Client: How does an antibody hold a site that mixes acidic and basic side chains with exposed loop backbone? My target is a cupin domain from Pseudomonadota.

Target sequence: MASYKHEVTTASSDVWQKLVTPEGEPAGFRMRGTLPTDPDGVELLMEHWDAGMTEPPHSHPGDDMTIVVEGRMAVQYYKRDANGKLQADGEPFVLEQGEVGYNKAGRIHDARYLADCKLAFVHSGPFGFTEES

Starting Fv: VH: QVQLVQSGAEVKKPGASVKVSCKASGYIFTRSYMHWVRQAPGQGLEWMGWIDLGLGETNYTQMFQGRVTMTRDTSISTAYMEVSRLRSDDTAVYYCARPNDQSGYRNAMDVWGKGTTVTVSS VL: QSALTQPPSASGSPGQSVTISCTGTSSDVGNEKRLSWYQQHPGKAPKLMIYEGSKRPSGVPDRFSGSKSGNTASLTVSGLQAEDEADYYCSSIEKNMVVVFGGGTKLTVL

Folding the sequences together gives this model.
């Protein structure tokens, strides 16, 4: 899977002005990524999600960290039962502004955006997205 | 398959309260919202609010603020909507509806209950 | 107040095409991903016909189509059939996560 390629050299407020909606993604989602400087390094995605947007249950190939710069979002974890069917794994929880979520590689989760959200998303290695069903 | 089963028709007097239930099946209840929409006789659809079924958080239209309470019981996958201080103009069919899991915004309501008729008469 | 404006009625003969409009703002109808259309027969619950401005749920025939131009969305029913006689509502989610329905359009098949 191709990652978004952009090098961010400063942490300035205009980084949020340069976000774009990737092809095939909904208009209420915008982002800007960086290349890892090392194949085993990290990939940073700066993201904006409109309030009311949701993601389907999915997983990432590396560990990830979501930092809520602005807004609030909810996360639901999932597990598969003996038949391979998705089931909720515990209660959903909220990340408030300034809070950080951490997911181990392969952990199935979704997200829903309870306000307009600005996120810094940090992924170990190249970013990937596997929709789980 | 996804189903929403609502409680039966209610007849109430002005000043009373009504609590309508909506039992969900066939999907993961706690990741979703439940919308409540009413329709007075001969009138259009009127959105009342939603409840986040996992978190229990609510958002009500201004008209119903202070008179409506939306709750849920996750152990039985059931949402509830209660209207207090009923008036004759609250006579309507009350629907629960869940958002389409295929859209990015959770407002496209693809499964609806059959509706609960609430009649408020003196 | 954010309102979605629909004509109160529309009509057509069997086999014709009819278009129902829904006018809103750049922040609701202008973002088609926020927009849905519902069909409602008398005494029945509404049925989702179009979501995200132009997508059809499974089981909705392709003679129902959605489009937009600027802040006006359109539902077009082609090959009009008697069972298409119903009320049609557009709906959108506003930035404050409030859902709004249009006033509805009664479609009569002549």

Consultant: The starting model pairs opposite charges: HC Arg31 with target Asp110, HC Asp52 with Arg112, HC Glu57 with Arg72, and LC Arg34 with Asp50. HC and LC mark the antibody's heavy and light chains, each numbered sequentially; unprefixed residues are the target's. Every structure and change in binding here is predicted, not measured. Each variant is compared with the best design so far, the reference.

Client: Does HC G104H improve, impair or maintain binding?

Consultant: It likely improves binding and becomes the reference. This CDR-H3 position keeps its backbone-to-backbone hydrogen bond with Thr54 and loses another bond to that residue. The histidine ring adds packing against Pro26, which probably outweighs the loss.

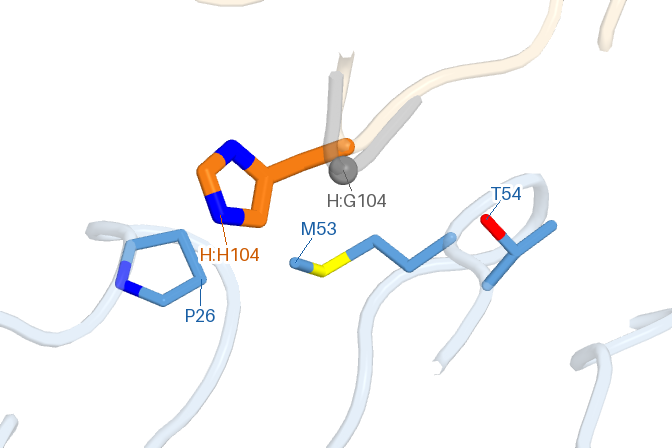
HC G104H beside Pro26 and Thr54, with the old residue gray, the new one orange and target residues blue. Dashes in these pictures mark polar contacts in a single prediction; the text counts only contacts that most of the models share.

Client: HC R31K would impair recognition. True?

Consultant: True, as predicted. In CDR-H1, arginine forms a salt bridge with Asp110 and both hydrogen-bonds to and rests against Tyr78. Lysine keeps only the packing, suggesting that the broad guanidinium group matters beyond its charge.

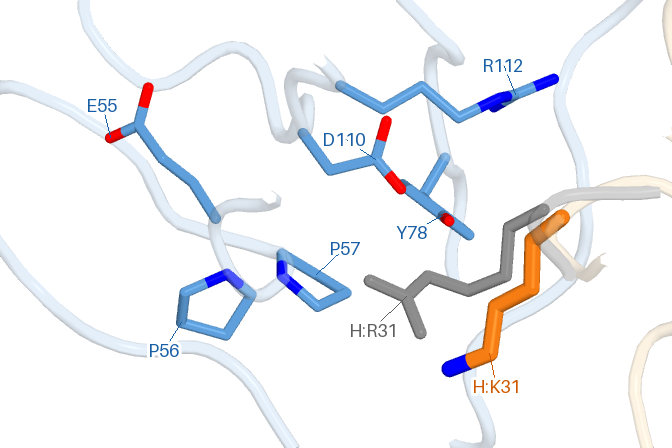
HC R31K near Tyr78 and Asp110.

Client: Does HC R31E make the binder stickier?

Consultant: No, it is predicted to be far less sticky. Glutamate preserves both Tyr78 interactions but puts a negative charge beside Asp110, presumably turning attraction into repulsion.

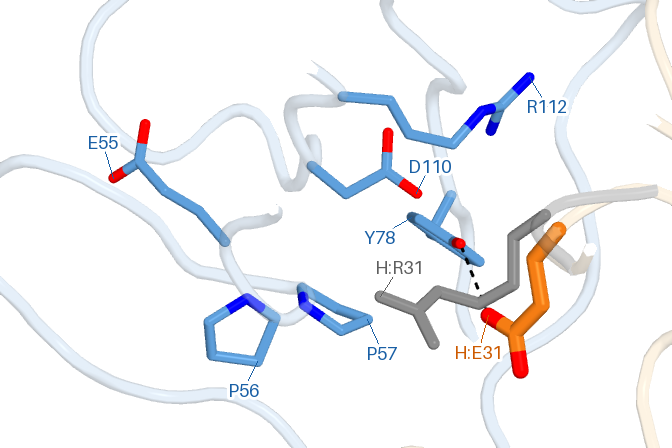
HC R31E near Tyr78 and Asp110.

Client: Would HC D52R tighten or loosen the grip?

Consultant: The modelled grip loosens greatly. The CDR-H2 aspartate pairs with Arg112, so arginine would face a like charge. That explanation is an inference, since this variant has no reliable placement on the target.

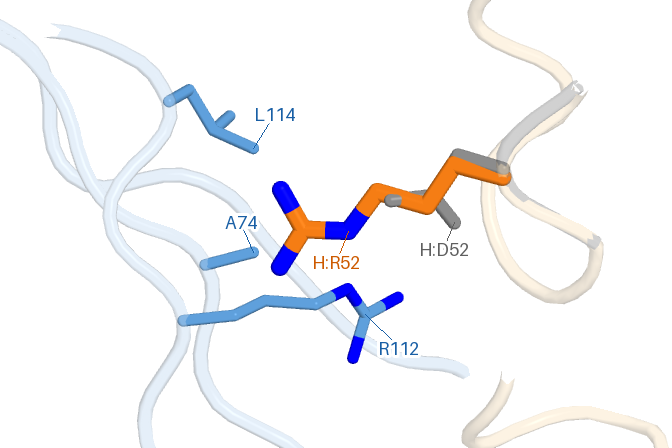
HC D52R laid onto the reference pose, near Arg112 and Leu114.

Client: What is your estimate for HC T30L + HC D52S + HC G54K?

Consultant: Binding is likely impaired. HC Thr30's hydrogen bonds to Gln76 and Arg112 disappear, as does HC Asp52's salt bridge. The antibody sits differently, with the leucine against Gly24 and Glu25, the lysine against Met31 and Phe127, and the serine grazing Leu35. These contacts apparently fail to compensate, though no single edit can be blamed.

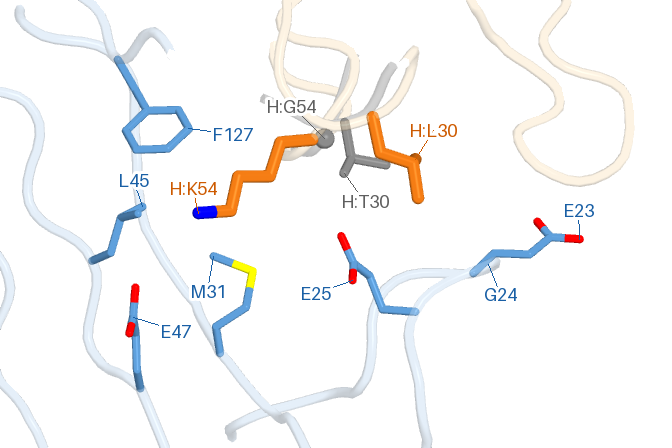
HC T30L + HC G54K near Glu25, Met31 and Phe127, with the old binder laid onto the new pose.

Client: Is it true that HC R106F would impair recognition?

Consultant: Not true; predicted recognition improves, and the edit joins the reference. The arginine it replaces only brushes Gly52. Phenylalanine lies against that glycine, and their backbones form a hydrogen bond. A flat ring plausibly suits a spot with no side chain in the way, even though HC Leu55 loses contact with Leu114.

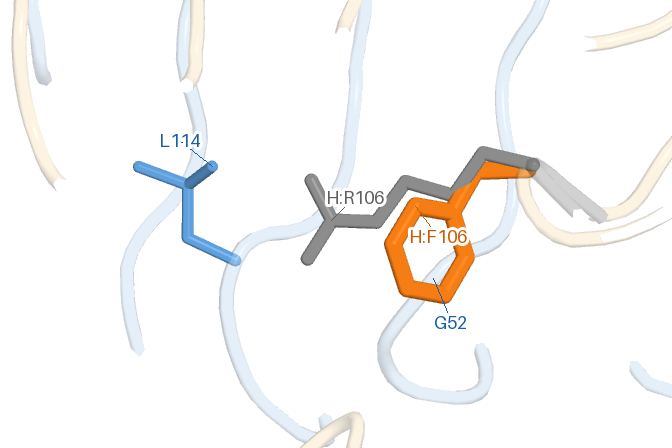
HC R106F with Gly52 and Leu114.

Client: Is the binder stickier with HC T30E + HC F106P + LC K33R?

Consultant: No, it is computed to be much less sticky. Glutamate loses threonine's bonds to Gln76 and Arg112. Proline still touches Gly52 but loses the backbone bond, consistent with its lack of an amide hydrogen. The new arginine reaches Pro26, while elsewhere HC Arg31 loses a bond to the Glu55 backbone. Each edit's share is unknown.

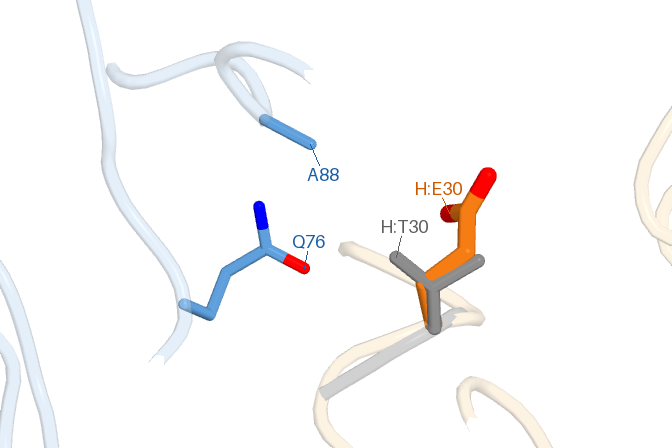
HC T30E near Gln76 and Ala88.

Client: Would HC R31Y + HC D52K + HC Y105F tighten or loosen the hold?

Consultant: Loosen it sharply, by prediction. The edits remove the charged partners of Asp110 and Arg112, along with the tyrosine hydroxyl suited to bonding with Asp50. No trustworthy pose emerges, so the new contacts are unknown.

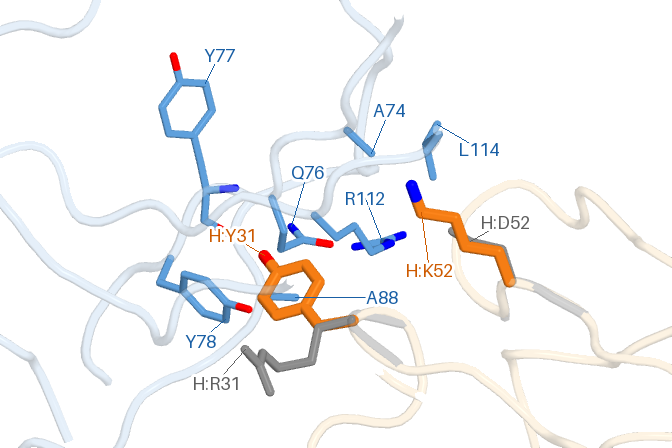
HC R31Y + HC D52K laid onto the reference pose, near Tyr78 and Arg112.

Client: Estimate the effect of HC Y33Q + HC D52P + LC R34H.

Consultant: It likely impairs binding severely. In the reference, HC Tyr33 leans on Arg112, HC Asp52 pairs with it, and LC Arg34 pairs with Asp50. The variant's placement is uncertain, but giving up two salt bridges is a plausible cause.

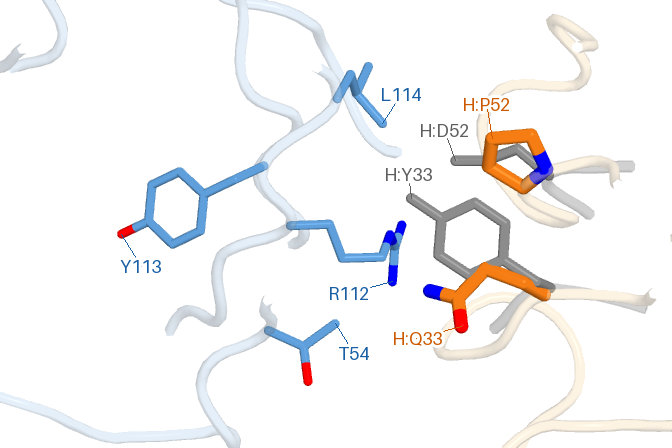
HC Y33Q + HC D52P with Thr54, Arg112 and Leu114.

Client: HC I28V + HC S103R + HC Y105D would impair recognition. True?

Consultant: True, and the predicted loss is large. Valine keeps Tyr78 but trades Leu86 and Gln87 for Ala88. Arginine, like the serine before it, hardly meets the target. Aspartate keeps tyrosine's contact with Met53 but loses Asp50, and LC Arg34's salt bridge there also breaks. An acid near Asp50 may be unwelcome, though this variant does not isolate it.

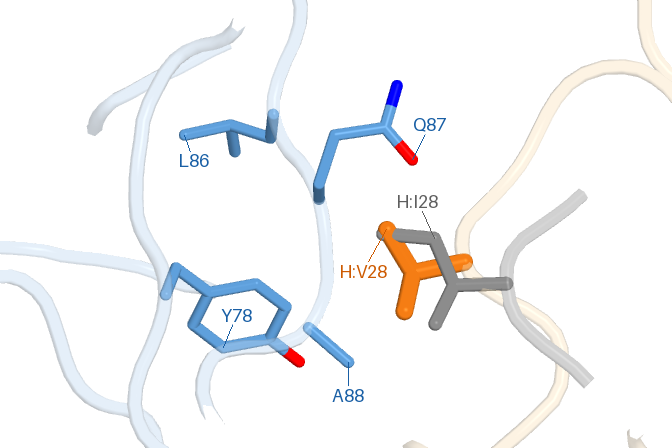
HC I28V among Tyr78, Leu86, Gln87 and Ala88.

Client: Does HC F106W make it stickier?

Consultant: No, far less sticky in the prediction. Tryptophan retains the Gly52 backbone bond but lies against Thr54 instead, and HC Thr30 loses its backbone bond to Arg112. The bigger ring may fit poorly, although these shifts hardly explain so large a drop.

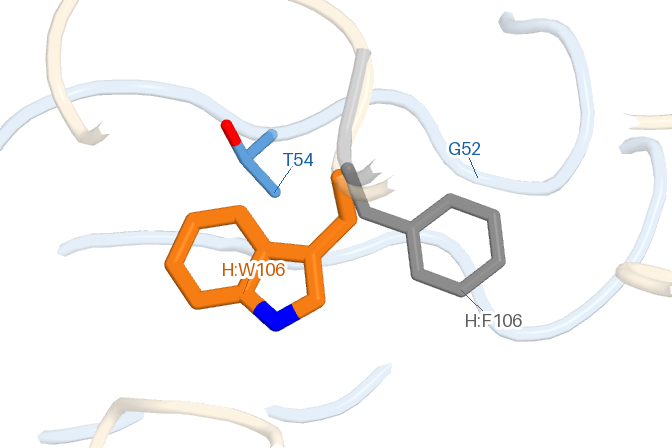
HC F106W beside Gly52 and Thr54.

Client: Would LC E32Y tighten or loosen the grip?

Consultant: Neither, likely, so the reference stands. Neither side chain makes lasting contact from this CDR-L1 position. Elsewhere, HC Tyr105 exchanges packing against Asp50 for a bond to the Gly28 backbone.

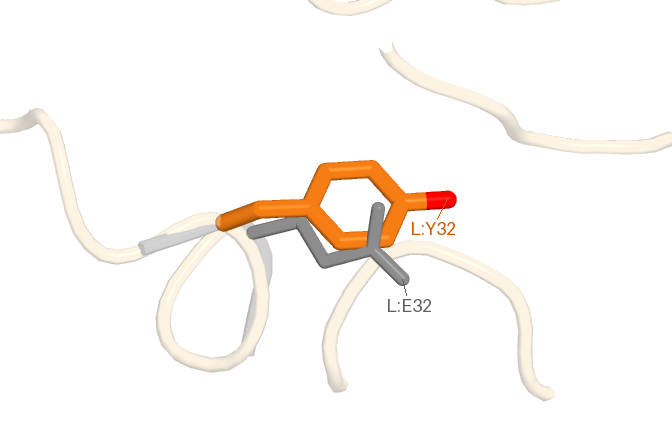
LC E32Y, with no target residue close enough to draw.

Client: How would HC R31K + HC G54T + LC N31T affect binding?

Consultant: They likely impair it greatly. Lysine rests against Pro57, giving up arginine's links to Glu55, Tyr78 and Asp110. HC Thr54 gains Pro92 packing and an Arg112 hydrogen bond, but HC Thr30 loses both its bonds. The LC edit removes a faint touch on Asp50. The lysine, harmful alone, probably contributes.

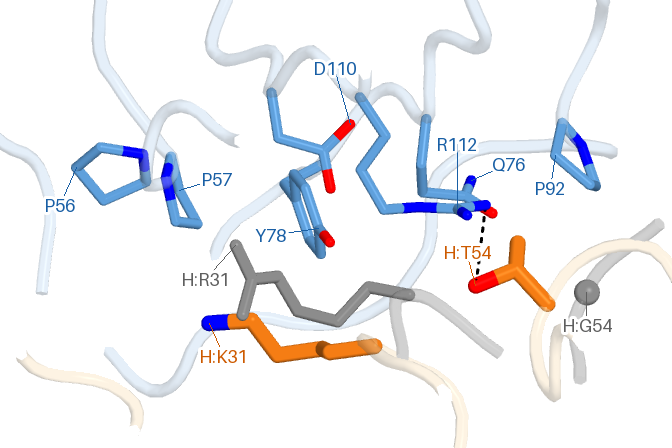
HC R31K + HC G54T near Pro57, Pro92, Asp110 and Arg112.

Client: HC Y33I would impair recognition. True?

Consultant: Not true; predicted recognition stays about steady, and the reference is unchanged. Tyrosine's packing against Arg112 vanishes, while HC Phe106 gains contact with Thr54. The ring at HC position 33 seems dispensable.

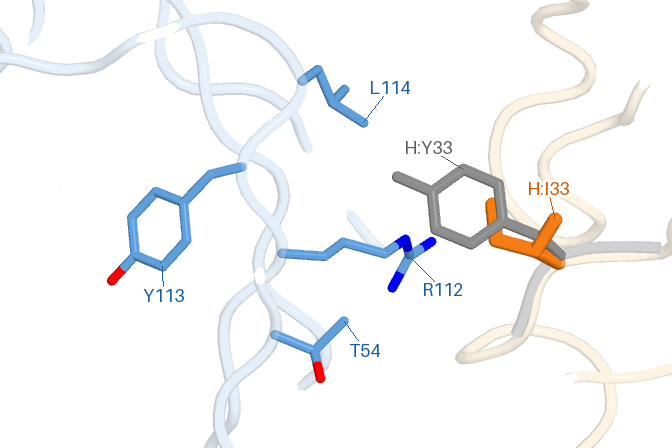
HC Y33I near Thr54 and Arg112.

Client: Does HC Y105T make the antibody stickier?

Consultant: No, it is expected to be less sticky. Tyrosine hydrogen-bonds to Asp50 and lies against it and Met53. Threonine seems too short, merely skimming Gly52 through Thr54. HC Arg31 also loses its hydrogen bonds to Glu55 and Tyr78.

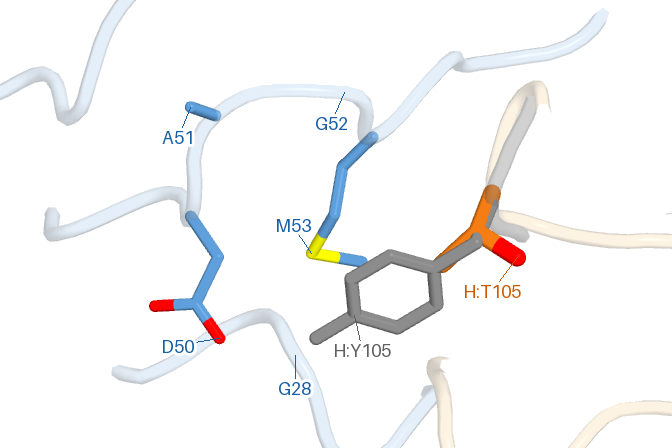
HC Y105T near Asp50 and Met53.

Client: Would HC N100S + LC K33G + LC M97L tighten or loosen the grip?

Consultant: Tighten it, by prediction, and all three edits are kept. HC position 100 has no stable contact before or after, and glycine removes lysine's marginal touch on Ala27. In CDR-L3, leucine keeps methionine's contact with Ala51 but drops Gly52 and Leu114. These contacts do not explain the gain, and no edit can be credited alone.

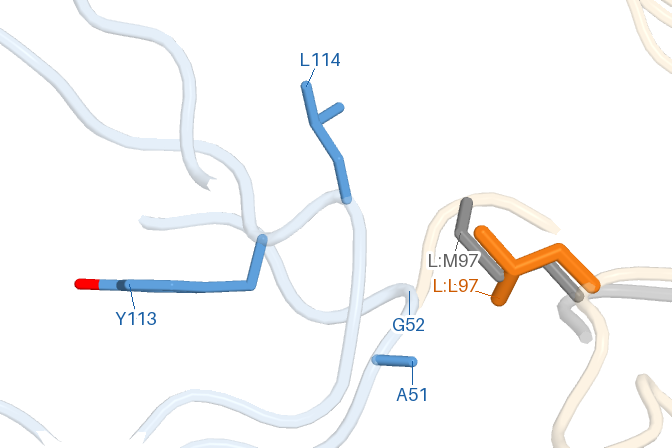
LC M97L near Ala51, Gly52 and Leu114.

Client: Which design is best overall?

Consultant: The one carrying HC N100S + HC G104H + HC R106F + LC K33G + LC M97L. It is predicted to bind far better than the start, with a confidently modelled interface.

Its sequence: VH: QVQLVQSGAEVKKPGASVKVSCKASGYIFTRSYMHWVRQAPGQGLEWMGWIDLGLGETNYTQMFQGRVTMTRDTSISTAYMEVSRLRSDDTAVYYCARPSDQSHYFNAMDVWGKGTTVTVSS VL: QSALTQPPSASGSPGQSVTISCTGTSSDVGNEGRLSWYQQHPGKAPKLMIYEGSKRPSGVPDRFSGSKSGNTASLTVSGLQAEDEADYYCSSIEKNLVVVFGGGTKLTVL

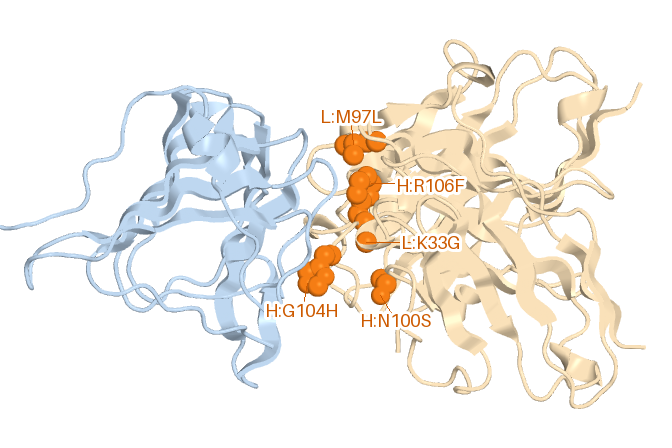
The whole final complex, with the target pale blue, the binder pale orange and side chains that differ from the start as orange spheres.

Client: What does this target want from a binder?

Consultant: The predictions favor matched charges, above all HC Arg31 facing Asp110 and HC Asp52 facing Arg112. The salt bridges of HC Glu57 and LC Arg34, the hydrogen bonds of HC Thr30, and the nonpolar packing of HC Ile28 and HC Leu55 also feature, though no variant tests them alone.

For the target's loops, they favor rings in CDR-H3: HC His104 against Pro26, HC Tyr105 at Asp50 and Met53, and HC Phe106 on Gly52. HC position 33 and LC position 32 each tolerate the single edit tried.

They argue against reversing the charge at HC position 31 or 52, shortening HC Tyr105, and treating similar side chains as interchangeable, whether lysine for HC Arg31 or tryptophan for HC Phe106.